# Sequence changes in a minibinder against 3-hydroxyacyl-ACP dehydratase

The target is 3-hydroxyacyl-ACP dehydratase from Desulfuromonadaceae.

Target sequence: MKRAIAAAGTELRREAEGGARVFCLPADFPGFAGHFPGYPVLPAVLQVLAAQVLVEELRGRPLYLAKLERAKFLRPVRPGEPLRVECRPRRGSWEARLAVEGEPAATFAMTLVEEDEG

Starting binder, the initial reference: NRPKLKKSKVEAEIIPFKNSKGEEIPAIDNIKVTLEDGKEAEIPFGHPTKDAVKEMKVNIKIDLEEVYEEALEILKKQ

This is the structural model for those sequences.
């Protein structure tokens, strides 16, 4: 799944304290399977995973979700819609903002850790 | 001896969902993850709503990709 998400994104734009990418997920993207037949909508869990993929690229290593906080999912994200994902570091976590053409789609805070972290 | 990412047991709660055409389809409502040490998290699969203010919380170390893929396999077996 992570590889399919990364392949759908633009190149990472590194910013002073974080980064951003735009993901355009085609209708045949495997993440729409089972959500829902005949009405594809990007699951909230995959929106979080897309933000995790961005941070893994910034850090240059695989990461694991240790905490998810203040998550809000504000509109459906459908095939072919450009999903802008921005992540900024904040007090040992990453603040994520997701939008489609300027309209907020999701916001959340995630703590991402390496495999050997407690 | 450092704990690695623990193996997760994934349960998916399946509910009927009425799509925009009025058809009822099976959909994942919630994912429950239980680690080998008994620690648990619930991950709403999430249907975007206009008033989705409820916080999704995860407070255990998980492989989110693996959890999603296991939940999707459970749905396919329904």
């Amino acid at each position: 799944m992570k590889r399919a998400i990364a392949a759908a994104g633009t190149e990472l734009r590194r910013e002073a304290e974080g980064g951003a990418r735009v993901f355009c997920l085609p209708a045949d993207f495997p993440g729409f399977a089972g959500h829902f037949p005949g009405y594809p909508v990007l699951p909230a869990v995959l929106q979080v995973l897309a933000a995790q993929v961005l941070v893994e690229e910034l850090r240059g290593r695989p990461l694991y979700l240790a905490k998810l906080e203040r998550a809000k999912f504000l509109r459906p994200v459908r095939p072919g819609e450009p999903l802008r994902v921005e992540c900024r570091p904040r007090r040992g976590s990453w603040e994520a903002r997701l939008a489609v053409e300027g309209e907020p789609a999701a916001t959340f805070a995630m703590t991402l850790v390496e495999e050997d972290e407690g | 001896n450092r704990p690695k990412l623990k193996k997760s047991k994934v349960e998916a709660e399946i509910i009927p969902f009425k799509n925009s055409k009025g058809e009822e389809i099976p959909a994942i409502d919630n994912i429950k993850v239980t680690l080998e040490d008994g620690k648990e998290a619930e991950i709403p699969f999430g249907h975007p709503t206009k008033d989705a203010v409820k916080e999704m919380k995860v407070n255990i170390k998980i492989d989110l990709e693996e959890v999603y893929e296991e939940a999707l396999e459970i749905l396919k077996k329904q």

Nothing here is tested at the bench; all structures and effects on binding are computed.

## N59→Y

The binder bearing N59→Y is predicted to engage the target far less tightly than the reference does. Binder loop residue N59 only grazes target strand residues A66 and K67, and the mutant has no reliable pose. The bulky ring may disturb the neighboring backbone pairing with that strand. The change is dropped.

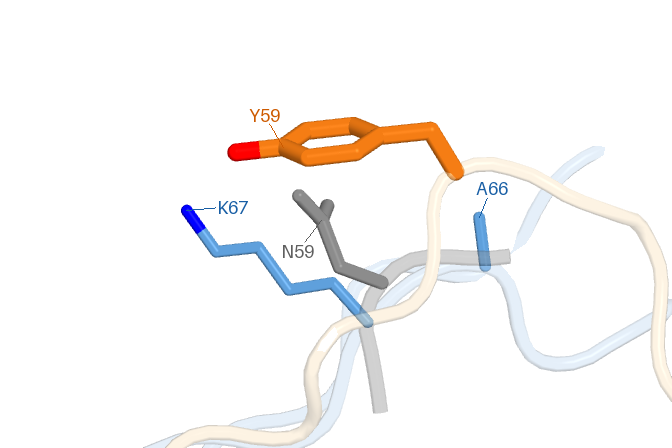
N59→Y beside target A66 and K67, with the old side chain gray, the new one orange and target residues blue. Each close-up shows one of several predicted models, with close polar atoms joined by dashes; the text follows the consensus of the predictions, so the two can differ.

## F45→L, A52→L and E69→M

According to the structural model, F45→L, A52→L and E69→M together increase binding. Binder loop residue 45 gives up target A44 and V45, keeps H35 and P43, and gains a backbone hydrogen bond to H35. Where A52 only skims target F73, leucine reaches L74, R75 and P76, plausibly burying more nonpolar surface. Helix residue 69 trades a hydrogen bond to target M1 for packing. The mutant becomes the reference.

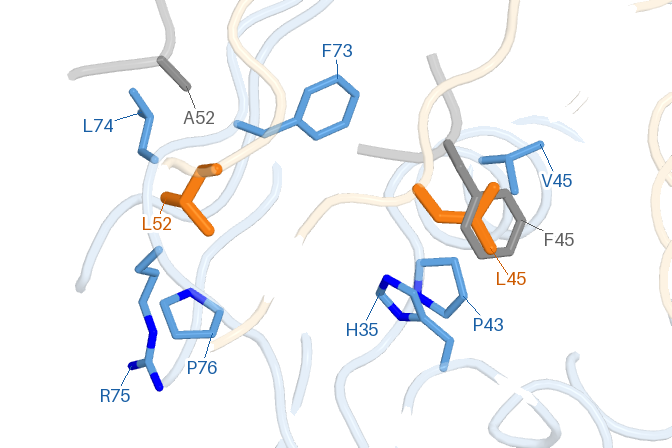
F45→L and A52→L near target H35, P43, V45 and F73 to P76.

## N1→G, A27→V and K61→P

For predicted binding, the combination of N1→G, A27→V and K61→P is beneficial. The larger V27, on a binder strand, adds target P37 to its contact with F36, while G1 brushes target D116. Loop residue 61 surrenders target Y64, V113 and E114, though proline may stiffen the loop. Binder K54 gains a backbone hydrogen bond with target F73, and E55 a salt bridge with target K72. All three changes carry forward.

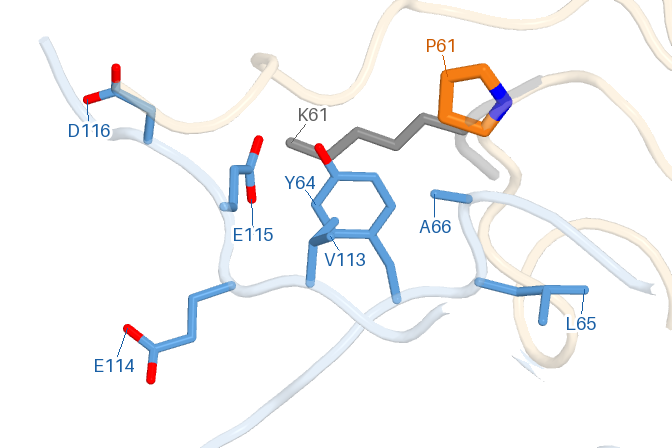
K61→P near target Y64 to A66 and V113 to D116.

## R2→I, I25→Y and L64→Y

Relative to the reference, R2→I with I25→Y and L64→Y seems in the prediction to strongly disfavor complex formation. Originally, binder R2 lies against target E114, I25 against P37, and helix residue L64 among V48, L49 and L65. Tyrosine may fit that aliphatic patch poorly, but no dependable pose emerges to check this. The reference stays.

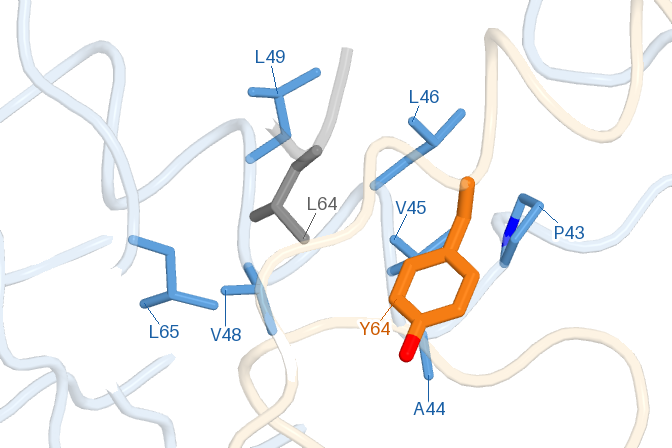
L64→Y overlaid on the earlier pose, near target V48, L49 and L65.

## P3→Y, I60→N and Y68→L

With P3→Y, I60→N and Y68→L in place, predicted binding is much weaker than for the reference. Binder P3 rests on target V113, and I60 lies lightly against L65 and A66. Helix residue Y68 spans target M1, G31, P43, V45 and L46 and hydrogen-bonds to the G31 backbone. Leucine lacks its reach and hydroxyl, a possible reason the pose becomes uncertain. None is kept.

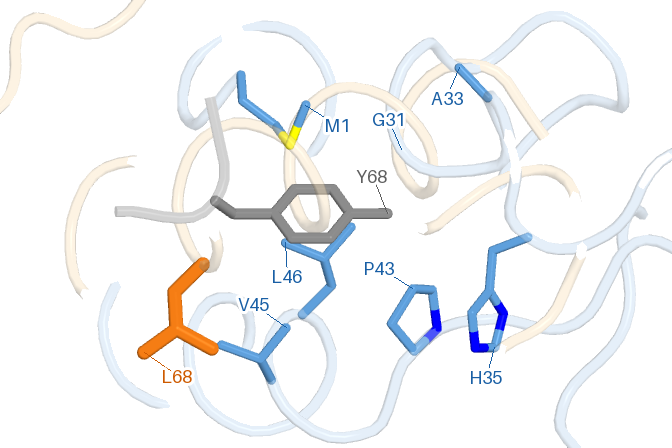
Y68→L overlaid on the earlier pose, near target M1, G31, P43, V45 and L46.

## K4→F, V58→D and L72→Y

The binder bearing K4→F, V58→D and L72→Y is expected to hold the target far less tightly than the reference does. Binder F4 gains target Y64 and E115, and helix residue 72 adds a hydrogen bond to target A33. However, loop residue 58 loses its packing on target L65 and L68 and its backbone bond with L68, and the pose shifts. Aspartate probably suits those leucines badly. The mutant is discarded.

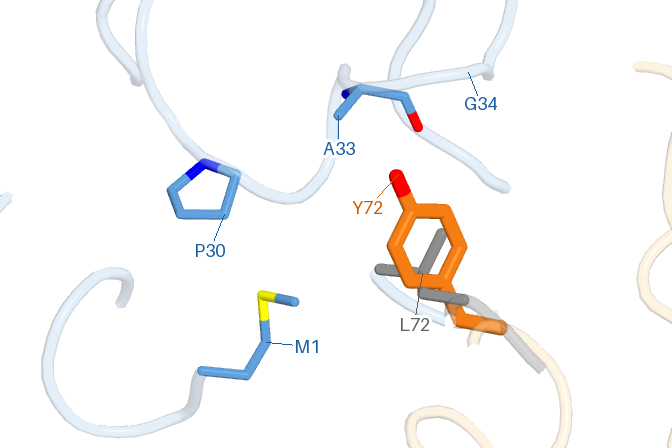
L72→Y near target M1, P30, A33 and G34.

## I28→F, I43→Q and M56→F

In the model, I28→F, I43→Q and M56→F together sharply decrease binding. Binder I28 has no lasting target contact, while strand residue I43 and loop residue M56 both cover target V45, with M56 also reaching A44 and L68. A polar amide and a rigid ring may suit this nonpolar surface poorly, though the mutant cannot be placed reliably. The reference stands.

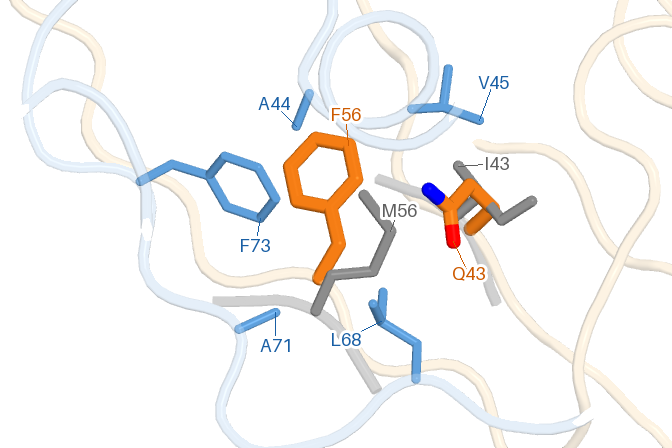
M56→F and I43→Q overlaid on the earlier pose, near target A44, V45 and L68.

## E65→K

As far as predicted binding goes, E65→K is highly detrimental. Binder helix residue E65 hydrogen-bonds to the backbone of target M1 and K2 and packs against both and L49. Lysine cannot accept those bonds and brings positive charge toward the target's amino terminus, which likely explains the loss of a settled pose. Glutamate stays.

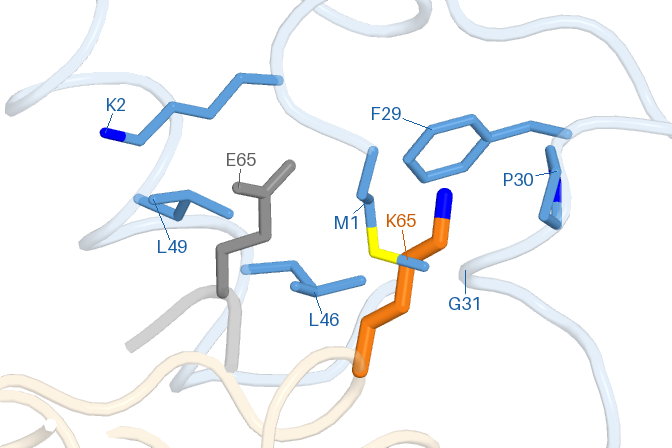
E65→K overlaid on the earlier pose, near target M1, K2 and L49.

## P3→V

Relative to the reference, P3→V is computed to favor complex formation. Binder residue 3 still packs on target V113 and now forms backbone hydrogen bonds with E114 and D116. Binder G1 and R2 also engage target E114, by backbone bonding and a salt bridge respectively. Replacing proline frees a backbone NH, and valine's compact shape may matter too, given the earlier tyrosine mutant. This is the new reference.

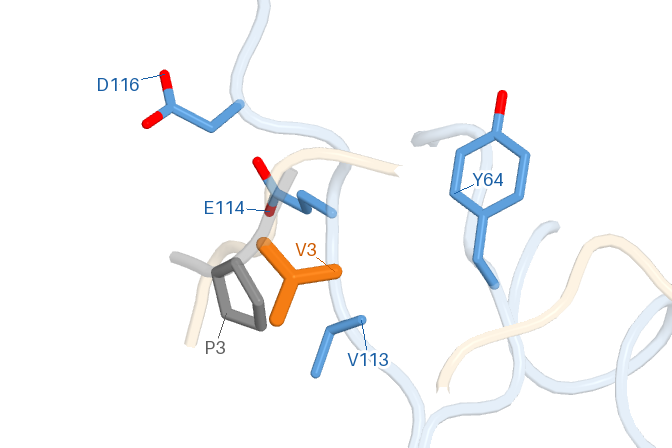
P3→V near target Y64, V113, E114 and D116.

## I25→V, K54→P and L75→Y

With I25→V, K54→P and L75→Y in place, modelled binding is weaker than for the reference. Binder V25 retains target P37, and Y75 settles against G34, which leucine only brushes. Loop residue 54, lacking a backbone NH as proline, loses its hydrogen bond with target F73, and nearby L52 and V53 lose target P76 and A44. The loop may be distorted. The changes are dropped.

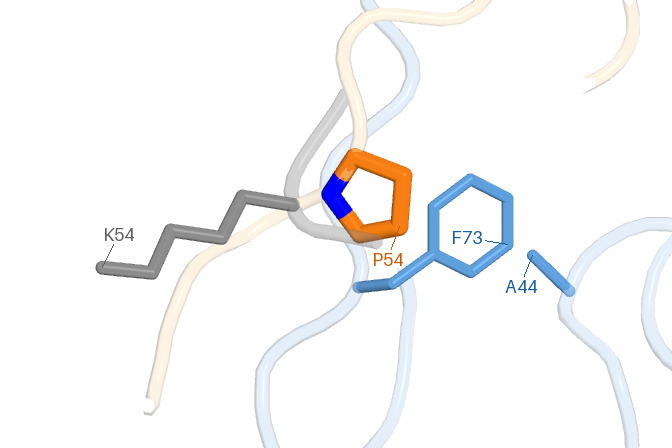
K54→P near target A44 and F73.

## D29→N, H47→L and K54→P

The binder bearing D29→N, H47→L and K54→P is predicted to grip the target less tightly than the reference does. Binder residue 29 makes no stable contact in either form, and residue 47 only grazes target F36. Again P54 loses target F73, and L52 loses P76. The repetition suggests proline is unwelcome here, without isolating it. The reference is unchanged.

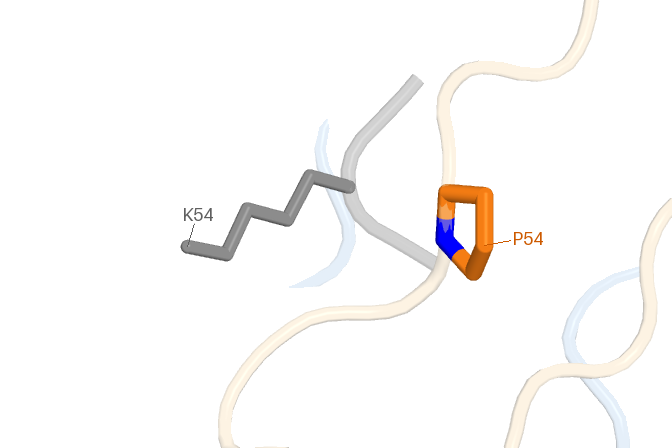
K54→P with the old binder overlaid on the new pose, and no target residue near enough to draw.

## I43→V

According to the structural model, I43→V decreases binding. The binder strand residue still packs on target V45, but contacts rearrange elsewhere: binder F17 and V27 leave target P37, while L52 gains L74 and R75. These shifts do not clearly explain the result, although isoleucine's extra carbon may improve the fit. I43 stays.

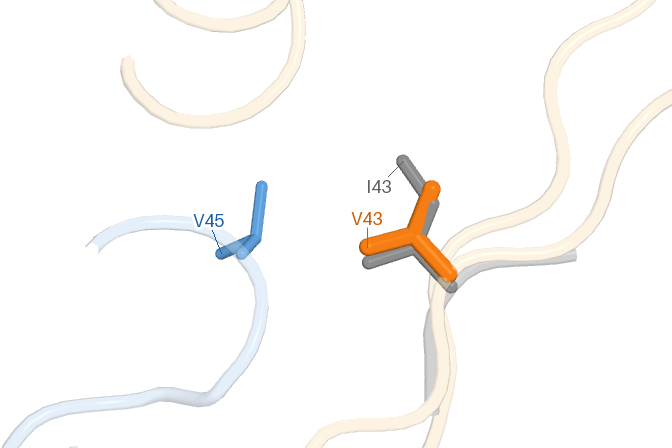
I43→V beside target V45.

## M69→D

For computed binding, M69→D is neutral. Methionine on the binder helix packs against target M1, whereas aspartate hardly reaches it. That contact apparently contributes little. The reference keeps M69.

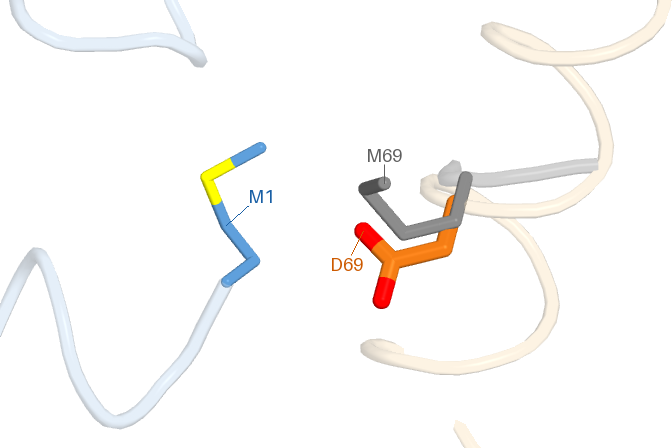
M69→D beside target M1.

## N19→Y, M56→F and L75→E

Relative to the reference, N19→Y with M56→F and L75→E is predicted to strongly disfavor complex formation. Binder Y19 gains target Y39, and E75 remains peripheral near A33 and G34. F56 keeps target A44 and L68 but exchanges V45 for F73, while binder L45 loses its hydrogen bond to target H35. Both F56 mutants fare badly, hinting that flexible methionine fits better. None is retained.

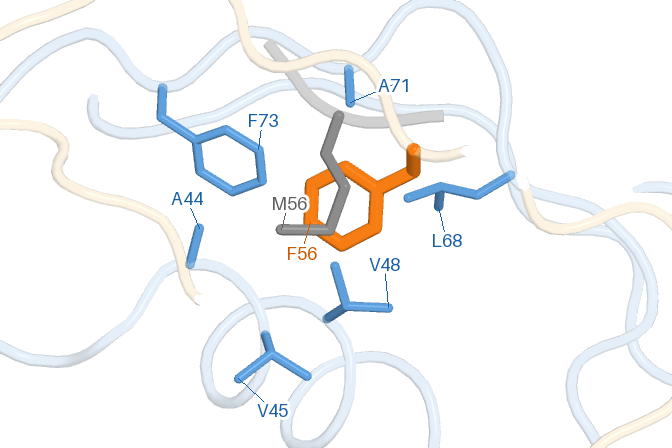
M56→F near target A44, V45, L68 and F73.

## K4→L

With K4→L in place, predicted binding is about the same as for the reference. Either side chain in this binder loop only skims target D116, so the lysine's charge seems to offer little. K4 stays.

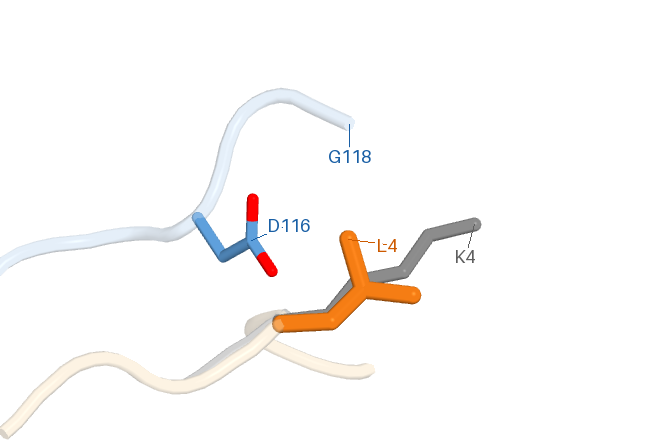
K4→L near target D116 and G118.

## R2→N, P48→Y and E55→L

The binder bearing R2→N, P48→Y and E55→L is expected to engage the target much less tightly than the reference does. These loop changes remove two salt bridges, binder R2 with target E114 and binder E55 with target K72, and enlarge the residue resting on target F36. Any of them could account for the absence of a credible pose. The mutant is set aside.

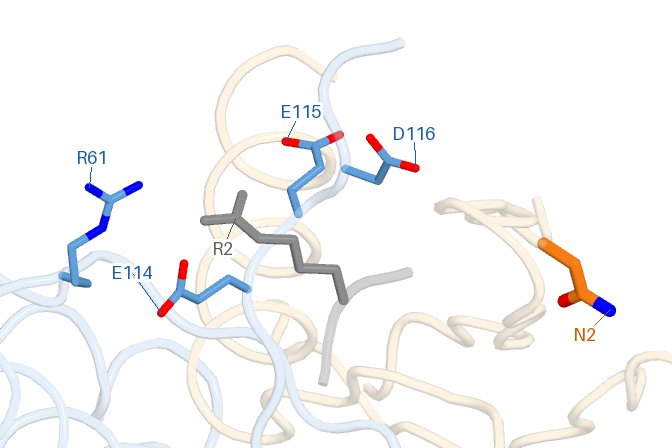
R2→N overlaid on the earlier pose, near target R61 and E114 to D116.

## V53→S, K57→V and P61→S

In the model, V53→S, K57→V and P61→S together greatly decrease binding. Binder V53 packs on target A44, whereas K57 and P61 only brush the target strand at L68 and at L65 and A66. The serines may cost nonpolar packing and loop rigidity, but the pose is too uncertain to tell. The reference holds.

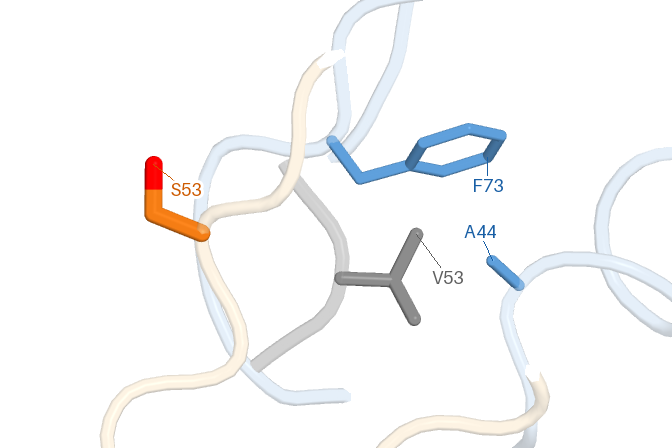
V53→S overlaid on the earlier pose, near target A44 and F73.

## G1→M, D63→A and L72→N

As for predicted binding, the set G1→M, D63→A and L72→N is severely detrimental. In the reference, binder G1 pairs with the backbone of target E114, D63 lies against Y64, and helix residue L72 skims M1, P30 and A33. The mutant lacks a reliable pose, and these modest contacts do not reveal why. It is dropped.

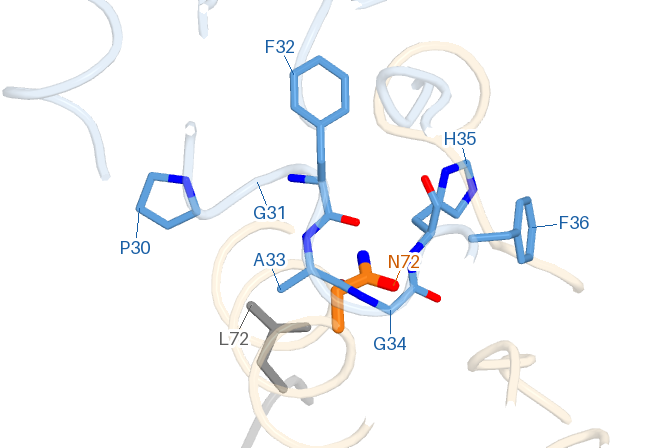
L72→N overlaid on the earlier pose, near target P30 to F36.

## L45→M, H47→L and D51→P

Relative to the reference, L45→M with H47→L and D51→P is computed to favor complex formation. Binder M45 keeps its packing and hydrogen bond with target H35 and adds P43. L47 still only grazes target F36, while P51, unlike aspartate, lightly meets F36, Y39 and V41. A less polar loop may suit this ring-rich surface. Binder V53 gains target F73 and I60 pairs with A66, while the K54 bond to F73 disappears, so that bond appears dispensable. All three changes are kept.

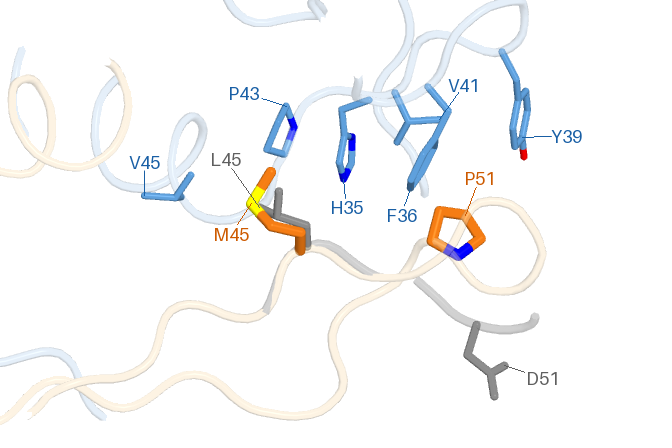
L45→M and D51→P near target H35, F36, Y39, V41 and P43.

## The final design

The last mutant is the best overall, with a confidently modelled interface and much stronger predicted binding than the starting binder.

Final sequence: GRVKLKKSKVEAEIIPFKNSKGEEIPVIDNIKVTLEDGKEAEIPMGLPTKPLVKEMKVNIPIDLEEVYMEALEILKKQ

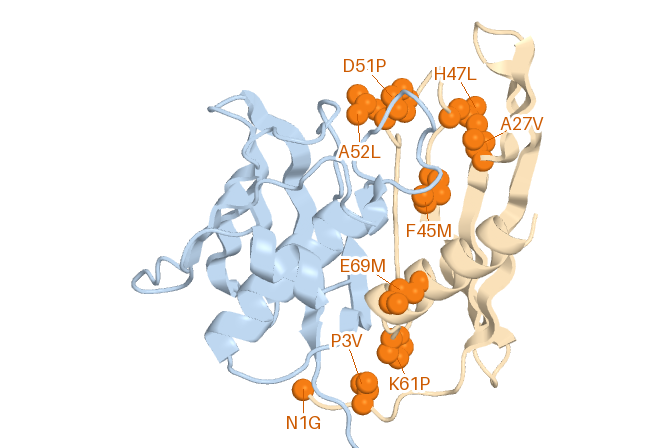
The final complex, with the target pale blue, the binder pale orange and side chains differing from the start as orange spheres.

## What the target wants from a binder

The predictions favor nonpolar side chains of matched size over the target's central helix and adjoining strand. Binder I43 and M56 cover target V45, V58 meets L65 and L68, and L64 sits among V48, L49 and L65. Binder V27, M45, P48, L52 and V53 extend this cover to the target loops around F36 and F73.

They also favor backbone pairing: binder residues 58, 60 and 62 along target L65 to L68, and residues 1 and 3, with valine at 3, along target E114 to D116. The polar anchors are an acidic residue at binder 65 facing the target's amino terminus and, less certainly, Y68 at target G31 and R2 at target E114. Binder positions 4 and 69 tolerate the single changes tried.

The clearest things to avoid are lysine at binder 65, tyrosine at 59 and shortening I43. Combined changes also argue, more tentatively, against proline at 54, aspartate at 58, bulky rings at 56 or 64, and replacing Y68 with leucine.